The target is a putative modified peptide from the Telluria group, and the sequence shown may be just one domain of it.

Target sequence: MTTQPTDSLDTLLDYLASDEAFRERMLGDPVGALGSIGITLDPAQVPAVRSLPSKESIAADRDAIKQKLGGTVGMLPFFLSGKL

Starting binder: SNEELREKLKEIAEKFEEIEKIVKVLEKEEEDSDDEEDKLYLLGMYAFAEEERDEIKEILENGAEITEEDLEYQAANLQWIERLLEMFIRKKQQ

Here is the predicted structure of the unmutated complex.
Amino acid sequence: MTTQPTDSLDTLLDYLASDEAFRERMLGDPVGALGSIGITLDPAQVPAVRSLPSKESIAADRDAIKQKLGGTVGMLPFFLSGKL
Amino acid sequence: SNEELREKLKEIAEKFEEIEKIVKVLEKEEEDSDDEEDKLYLLGMYAFAEEERDEIKEILENGAEITEEDLEYQAANLQWIERLLEMFIRKKQQ
Repeated sequence: MTTQPTDSLDTLLDYLASDEAFRERMLGDPVGALGSIGITLDPAQVPAVRSLPSKESIAADRDAIKQKLGGTVGMLPFFLSGKL
Repeated sequence: SNEELREKLKEIAEKFEEIEKIVKVLEKEEEDSDDEEDKLYLLGMYAFAEEERDEIKEILENGAEITEEDLEYQAANLQWIERLLEMFIRKKQQ
């Protein structure tokens, strides 16, 4: 068990880079998937069209993705839209 | 007809362009704000609208056949960004 997550975005990206079931849940039920790792997403902000970078892209471009998100979970709707 | 679908897609691109203009006004209003999260949110909305408008423009310029699915995809994107913009404006009115 983790004793203390240090960055919610890092936790999210770790799951998206490695856990296929979590990725599938993010596309089908992003509020539930994010909730399971402690991130609250307003259901009203969920995009109808959803997409995720590949596991390989997330692993290779992790710092660039974090920079585009500005270190905040508030940009997750745009990330989930596939257009960030 | 494909001509009708092209006109509808062009109308959607025009609406994305209007959203870009509205977001730019809001960005100016937030320029001196300490709320970095709001500033990032506006940046995300502008980037999304600009990207979708550019994709439509490329489709229209390439002469590609336009399907009902292409139109539905962009209509859904437009509805979503309009909802986000409405929510932002409503939040700022409080």

Every structure and binding outcome here comes from computation rather than from experiment.

## Candidate 1

Q: Is the binder predicted to be worse after M45W, E52R and Y73L than the starting design, which serves as the first template?

A: Yes, it is predicted to bind far worse, and no reliable complex emerges. In the template, binder M45 rests on target F78, Y73 rests on target V49, and E52 forms a salt bridge with target K83. Arginine puts a positive charge where that lysine had a negative partner, and tryptophan may crowd F78, though neither effect is isolated. The template stays.

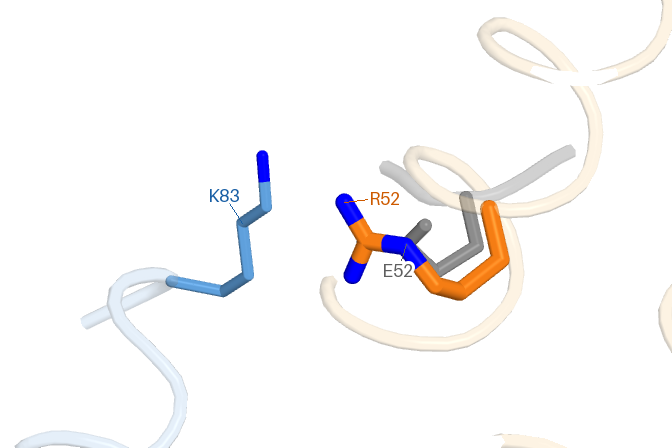
Binder swap E52R beside target K83, with the old side chain in gray, the new one in orange and the target in blue. Dashes in these pictures mark polar contacts in a single prediction; some don't hold up in repeat predictions, and the text doesn't count them.

## Candidate 2

Q: What is your verdict on Y73F with M87L: a help, a hindrance, or neither for binding?

A: A hindrance, by prediction. Binder F73 still lies against target V49, and L87 against target A44, as their predecessors do. Elsewhere, binder R83 loses its hydrogen bond to the backbone of target A44. The branched leucine may disturb that corner, but the blame cannot be assigned to one swap. Neither is kept.

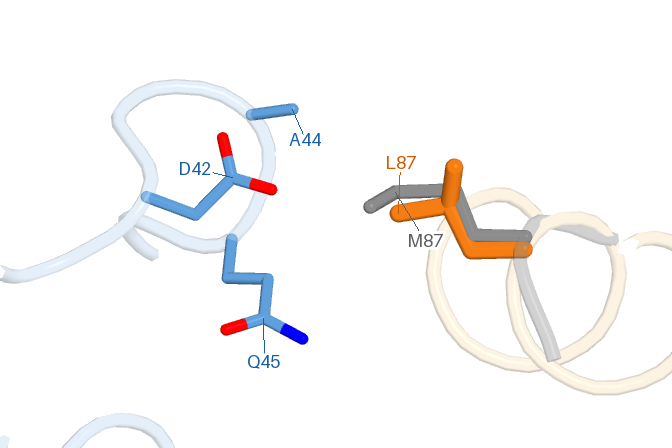
Binder swap M87L with target D42, A44 and Q45.

## Candidate 3

Q: Would you rate Y73L with R83H as positive, negative, or null for affinity?

A: Null, most likely, as predicted binding is about the same. Leucine takes over the binder tyrosine's contact with target V49. Binder H83 keeps the hydrogen bond to the backbone of target A44 but loses the one arginine makes to target V46. That bond and the ring at 73 both appear dispensable, unless the swaps offset each other. The template is unchanged.

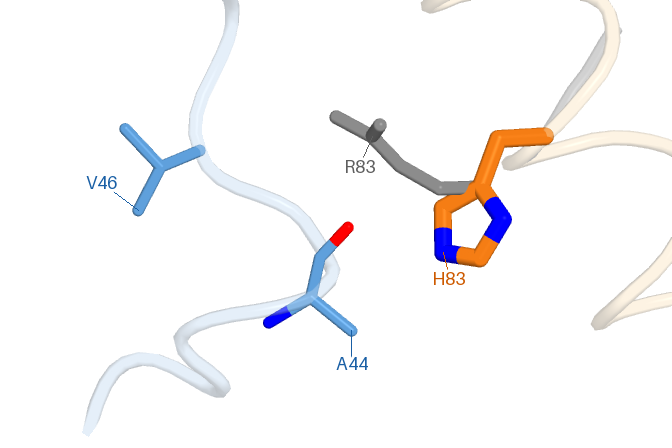
Binder swap R83H with target A44 and V46.

## Candidate 4

Q: Does the variant with F48W, E51I and M87R gain or lose affinity for the target?

A: It loses a great deal of predicted affinity and has no trustworthy binding pose. In the template, binder F48 lies against target S81 and K83, E51 also touches that lysine, and M87 covers target A44. A larger ring, one acid fewer near the lysine and a charge beside the nonpolar alanine are all plausible liabilities. All are dropped.

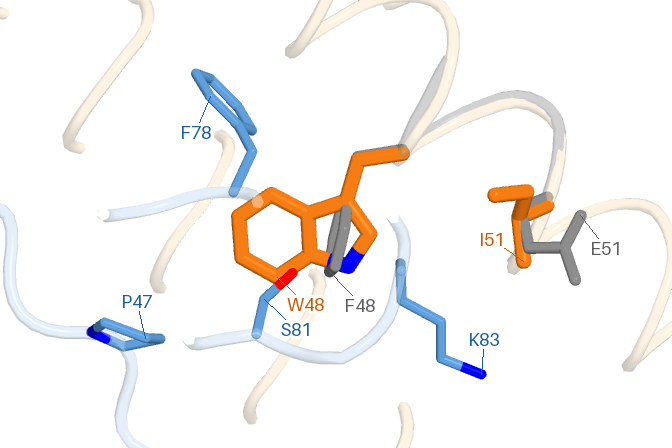
Binder swaps F48W and E51I, overlaid on the template's pose, with target P47, F78, S81 and K83.

## Candidate 5

Q: Is the variant with Y73N and N77E a stronger binder?

A: Yes, it is predicted to be stronger. The job of covering target V49 moves one turn along the binder's third helix: the small N73 only grazes the valine, while E77 reaches it more fully than the asparagine it replaces. Glutamate's extra methylene may supply that reach, although either swap could account for the gain. This candidate becomes the template.

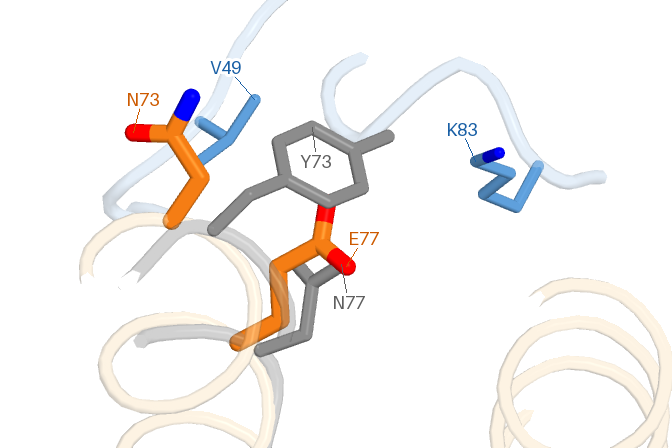
Binder swaps Y73N and N77E with target V49 and K83.

## Candidate 6

Q: What impact do G44L, E55A and L84S have on binding strength?

A: Predicted strength falls sharply, and the complex can no longer be modelled with confidence. Binder G44 sits just within reach of target M75 and F78, where a leucine may not fit. E55A removes an acid that pairs with target K83, and L84S shrinks the binder leucine that covers target Q45 and F78 to a small polar group. Any of these could matter, and the template stands.

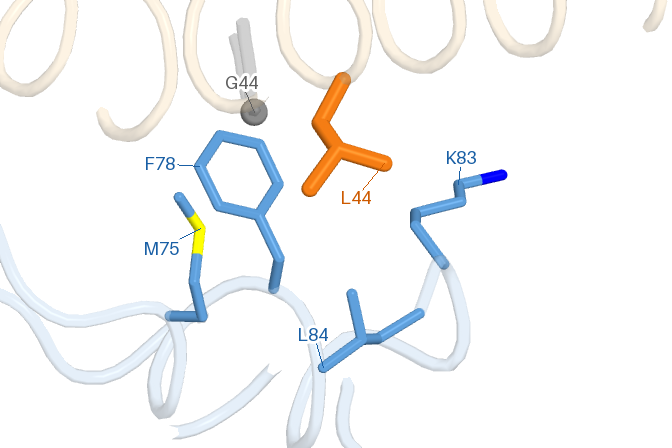
Binder swap G44L with the target's M75, F78, K83 and L84.

## Candidate 7

Q: Is the binder worse than the template after D35S, Y41F and A76L?

A: No, it is predicted to bind better. Binder F41 keeps the ring contact with target F78 while giving up the tyrosine's hydrogen bond to target Q45. L76 settles against target A48, which alanine hardly reaches. Binder position 35, in a loop, makes no lasting contact either way. Added nonpolar contact is a reasonable explanation, though the swaps share the credit. All three enter the template.

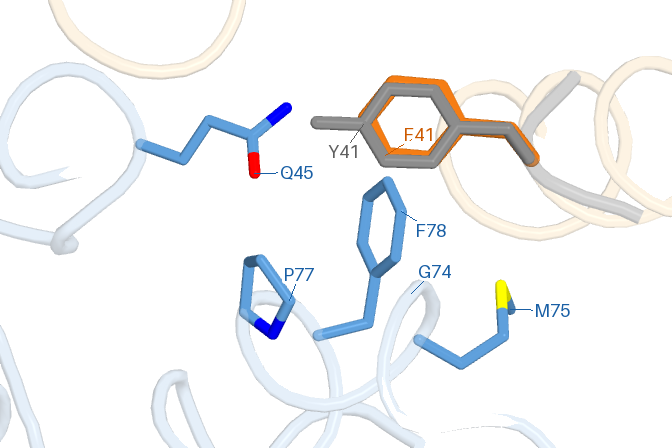
Binder swap Y41F with target Q45, G74, M75, P77 and F78.

## Candidate 8

Q: Are E55A and E77M together a help, a hindrance, or neither?

A: A predicted hindrance. Binder M77 spreads over target P47, A48, V49 and S81, where glutamate touches only V49, and binder N73 closes in on that valine too. A55, however, cannot form the salt bridge to target K83. The lost charge pair may outweigh the wider nonpolar contact, so more touching need not mean a better design. The template keeps both glutamates.

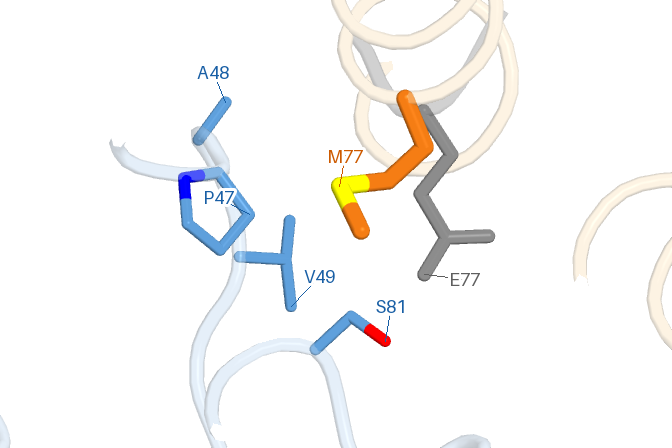
Binder swap E77M with target P47, A48, V49 and S81.

## Candidate 9

Q: How would you rate F41I with R83F for affinity: positive, negative, or null?

A: Strongly negative, according to the prediction. Binder I41 touches target G74 and F78 but offers no ring to the latter. Binder F83 leans on target A44, yet its side chain cannot donate arginine's hydrogen bond to that backbone, and binder M87 loses its hold on the same alanine. Both sites probably suffer, and the swaps are discarded.

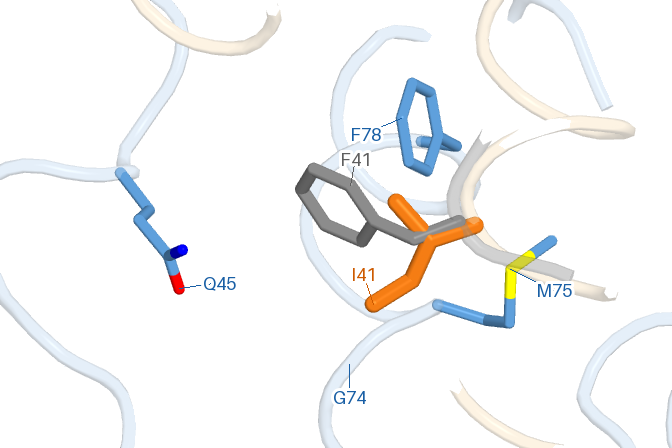
Binder swap F41I with target Q45, G74, M75 and F78.

## Candidate 10

Q: Does the binder gain or lose affinity with F48H and E52K?

A: It is predicted to lose heavily. Binder F48 lies against target F78, S81 and K83 in this template, whereas the smaller, more polar histidine merely brushes the last two. K52 gives up the salt bridge to target K83 and makes no steady contact. Binder E51 pairs with the lysine instead, apparently without making up the loss. The template remains.

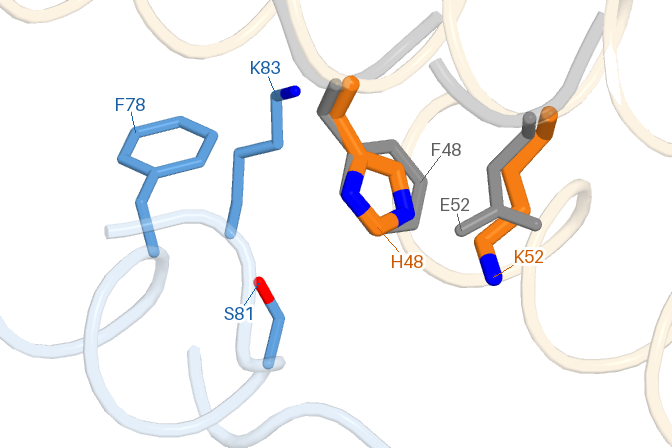
Binder swaps F48H and E52K with target F78, S81 and K83.

## Candidate 11

Q: Do E37D and L76N make a stronger binder?

A: No, the prediction is for a much weaker one. Binder E37 only skims target T72 and G74, and the shorter aspartate skims T72 alone. The clearer change is at binder position 76, where polar asparagine nearly lets go of target A48. That methyl side chain probably prefers leucine's hydrocarbon surface. Neither swap carries forward.

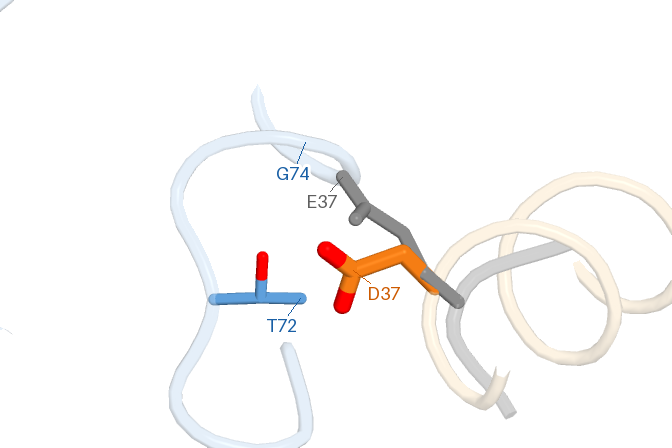
Binder swap E37D with target T72 and G74.

## Candidate 12

Q: What do L40S and L76K do to binding strength?

A: Modelled strength decreases. Binder L40 lies against target M75, while the small serine meets target G74 instead, and K76 makes little contact with target A48. Binder E37 and F41 pick up target V73 and G74, respectively, but binder R83 loses its bond to the backbone of target A44. Making two nonpolar contact residues polar likely costs more than the rearrangement returns. Both leucines stay.

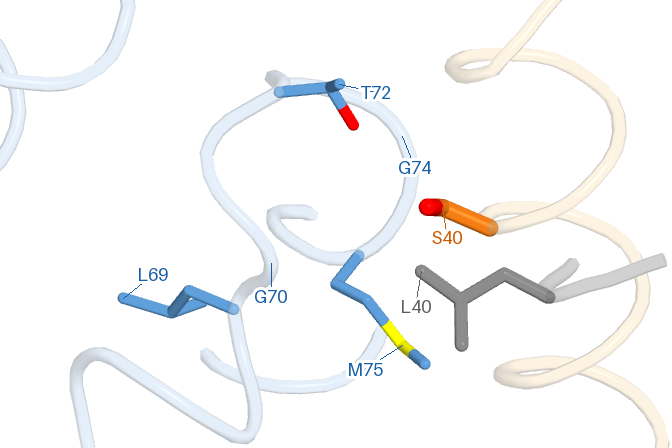
Binder swap L40S with target L69, G70, T72, G74 and M75.

## Candidate 13

Q: Is the binder worse than the template after E55D and L76F?

A: Yes, it is expected to bind far worse. Binder D55 still forms the salt bridge with target K83, and F76 still rests on target A48, so the contacts do not explain the drop. Keeping the charge and the nonpolar character is no guarantee when length and shape change. The template is retained.

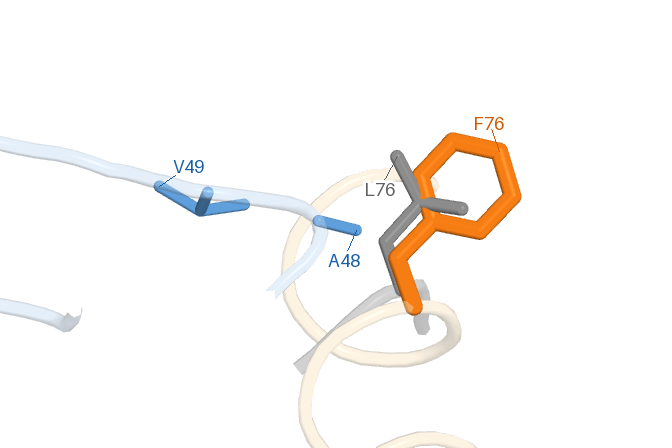
Binder swap L76F with target A48 and V49.

## Candidate 14

Q: What is the verdict on E37K with F41L: help, hindrance, or neither?

A: A large predicted hindrance. Binder K37 reverses the charge at a position that scarcely meets the target, leaving a faint contact with target T72. Binder L41 only grazes target G74, M75 and F78, where phenylalanine sits firmly on F78. Together with the isoleucine result, this suggests that position 41 needs an aromatic ring. Both swaps are set aside.

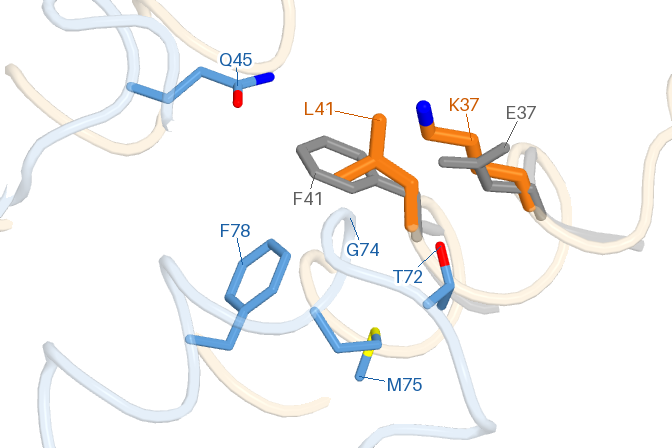
Binder swaps F41L and E37K with target Q45, T72, G74, M75 and F78.

## Candidate 15

Q: Are L40F, E52K and M87I positive, negative, or null for affinity?

A: Very negative, the model indicates. Binder F40 keeps target M75 and adds G70 and T72, and binder F41 gains target Q45. However, I87 holds only target A44, where methionine also reaches Q45, and binder F48 slips off target S81. K52 now places a positive charge close to target K83, and repulsion replacing a salt bridge is a likely contributor. Nothing is carried forward.

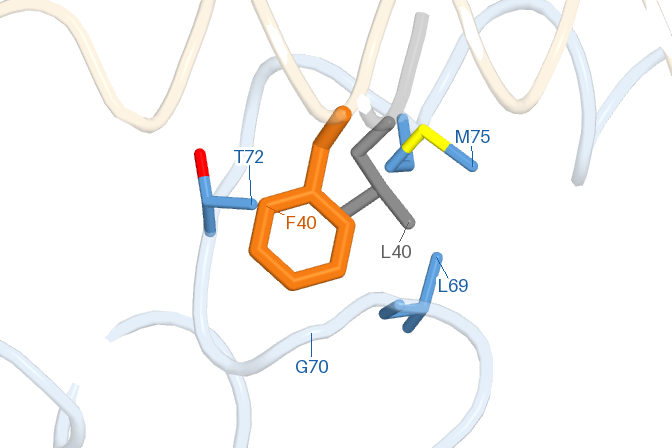
Binder swap L40F with target L69, G70, T72 and M75.

## Candidate 16

Q: Does the variant with E55W, L84Y and M87L gain or lose affinity?

A: It loses much of its computed affinity, with no dependable pose to inspect. Tryptophan removes the acid that binder position 55 offers target K83. Tyrosine may be too bulky where binder L84 fits against target Q45 and F78, and leucine lacks the reach of M87, which spans target A44 and Q45. The template holds.

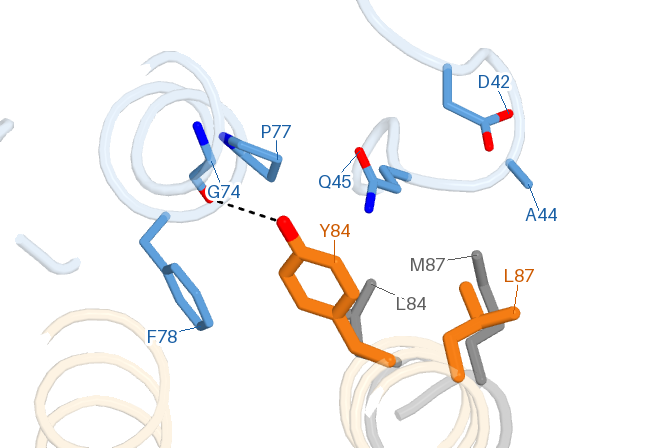
Binder swaps L84Y and M87L with target D42, A44, Q45, G74, P77 and F78.

## Candidate 17

Q: Is the variant with D70E and E77N a stronger binder?

A: Yes, stronger by prediction. Binder position 70 has no steady target contact as either acid. N77 restores the starting residue and keeps the contact with target V49, and binder N73 and L76 now join it there. A smaller, neutral side chain may let the helix settle around the valine, though D70E could contribute indirectly. The earlier gain from N77E with Y73N evidently does not require keeping the glutamate. Both swaps enter the template.

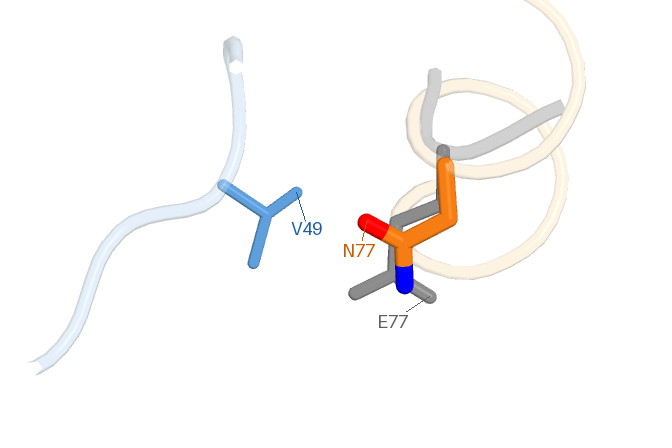
Binder swap E77N with target V49.

## Candidate 18

Q: How do F41N, E55D and L76W affect binding strength?

A: Predicted strength drops steeply, and no convincing complex forms. Asparagine removes the binder ring that meets target F78, aspartate shortens the acid facing target K83, and tryptophan may overfill the place where L76 lies on target A48 and V49. Each concern fits earlier results at these positions, but their shares are unknown. The template stays.

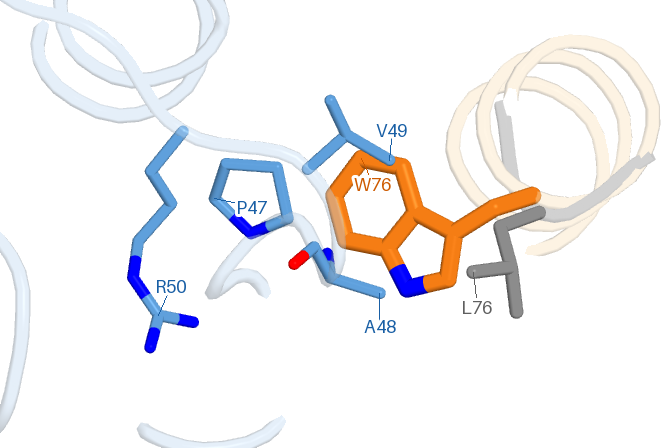
Binder swap L76W, overlaid on the template's pose, with target P47, A48, V49 and R50.

## The resulting design

Candidate 17 is the best overall, predicted to bind far better than the start and with a confidently modelled interface. It carries D35S, Y41F, D70E, Y73N and A76L, with position 77 back to asparagine.

Final binder: SNEELREKLKEIAEKFEEIEKIVKVLEKEEEDSDSEEDKLFLLGMYAFAEEERDEIKEILENGAEITEEELENQALNLQWIERLLEMFIRKKQQ

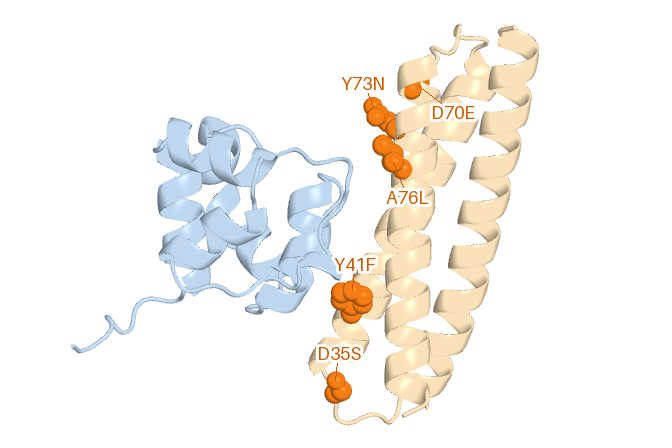
The final complex, with the target in pale blue, the binder in pale orange and side chains that differ from the start as orange spheres.

## What the predictions favor

Since every candidate combines swaps, these preferences are inferences. Around target M75 and F78, the predictions favor a nonpolar surface from the binder's second helix: leucine at 40, an aromatic ring at 41 and methionine at 45, with glycine retained at 44. Target K83 is best served by binder F48 alongside it and glutamates at 52 and 55.

On the binder's third helix, W80 hydrogen-bonds to the backbone of target Q45 and contacts target V46, P47, P77, F78 and S81. It looks central, although it is never swapped. Binder L84 and M87 cover target F78, Q45 and A44, and position 83 suits a hydrogen-bond donor, arginine or histidine, for the A44 backbone. Target A48 and V49 favor binder L76, flanked by compact asparagines at 73 and 77.

The predictions argue against positive charge at binder position 52, removing or shortening the acid at 55, losing the ring at 41, and putting polar or aromatic residues at 76. They also discourage extra bulk at 44, 45, 48 and 84, and adding contacts at the expense of a salt bridge to target K83.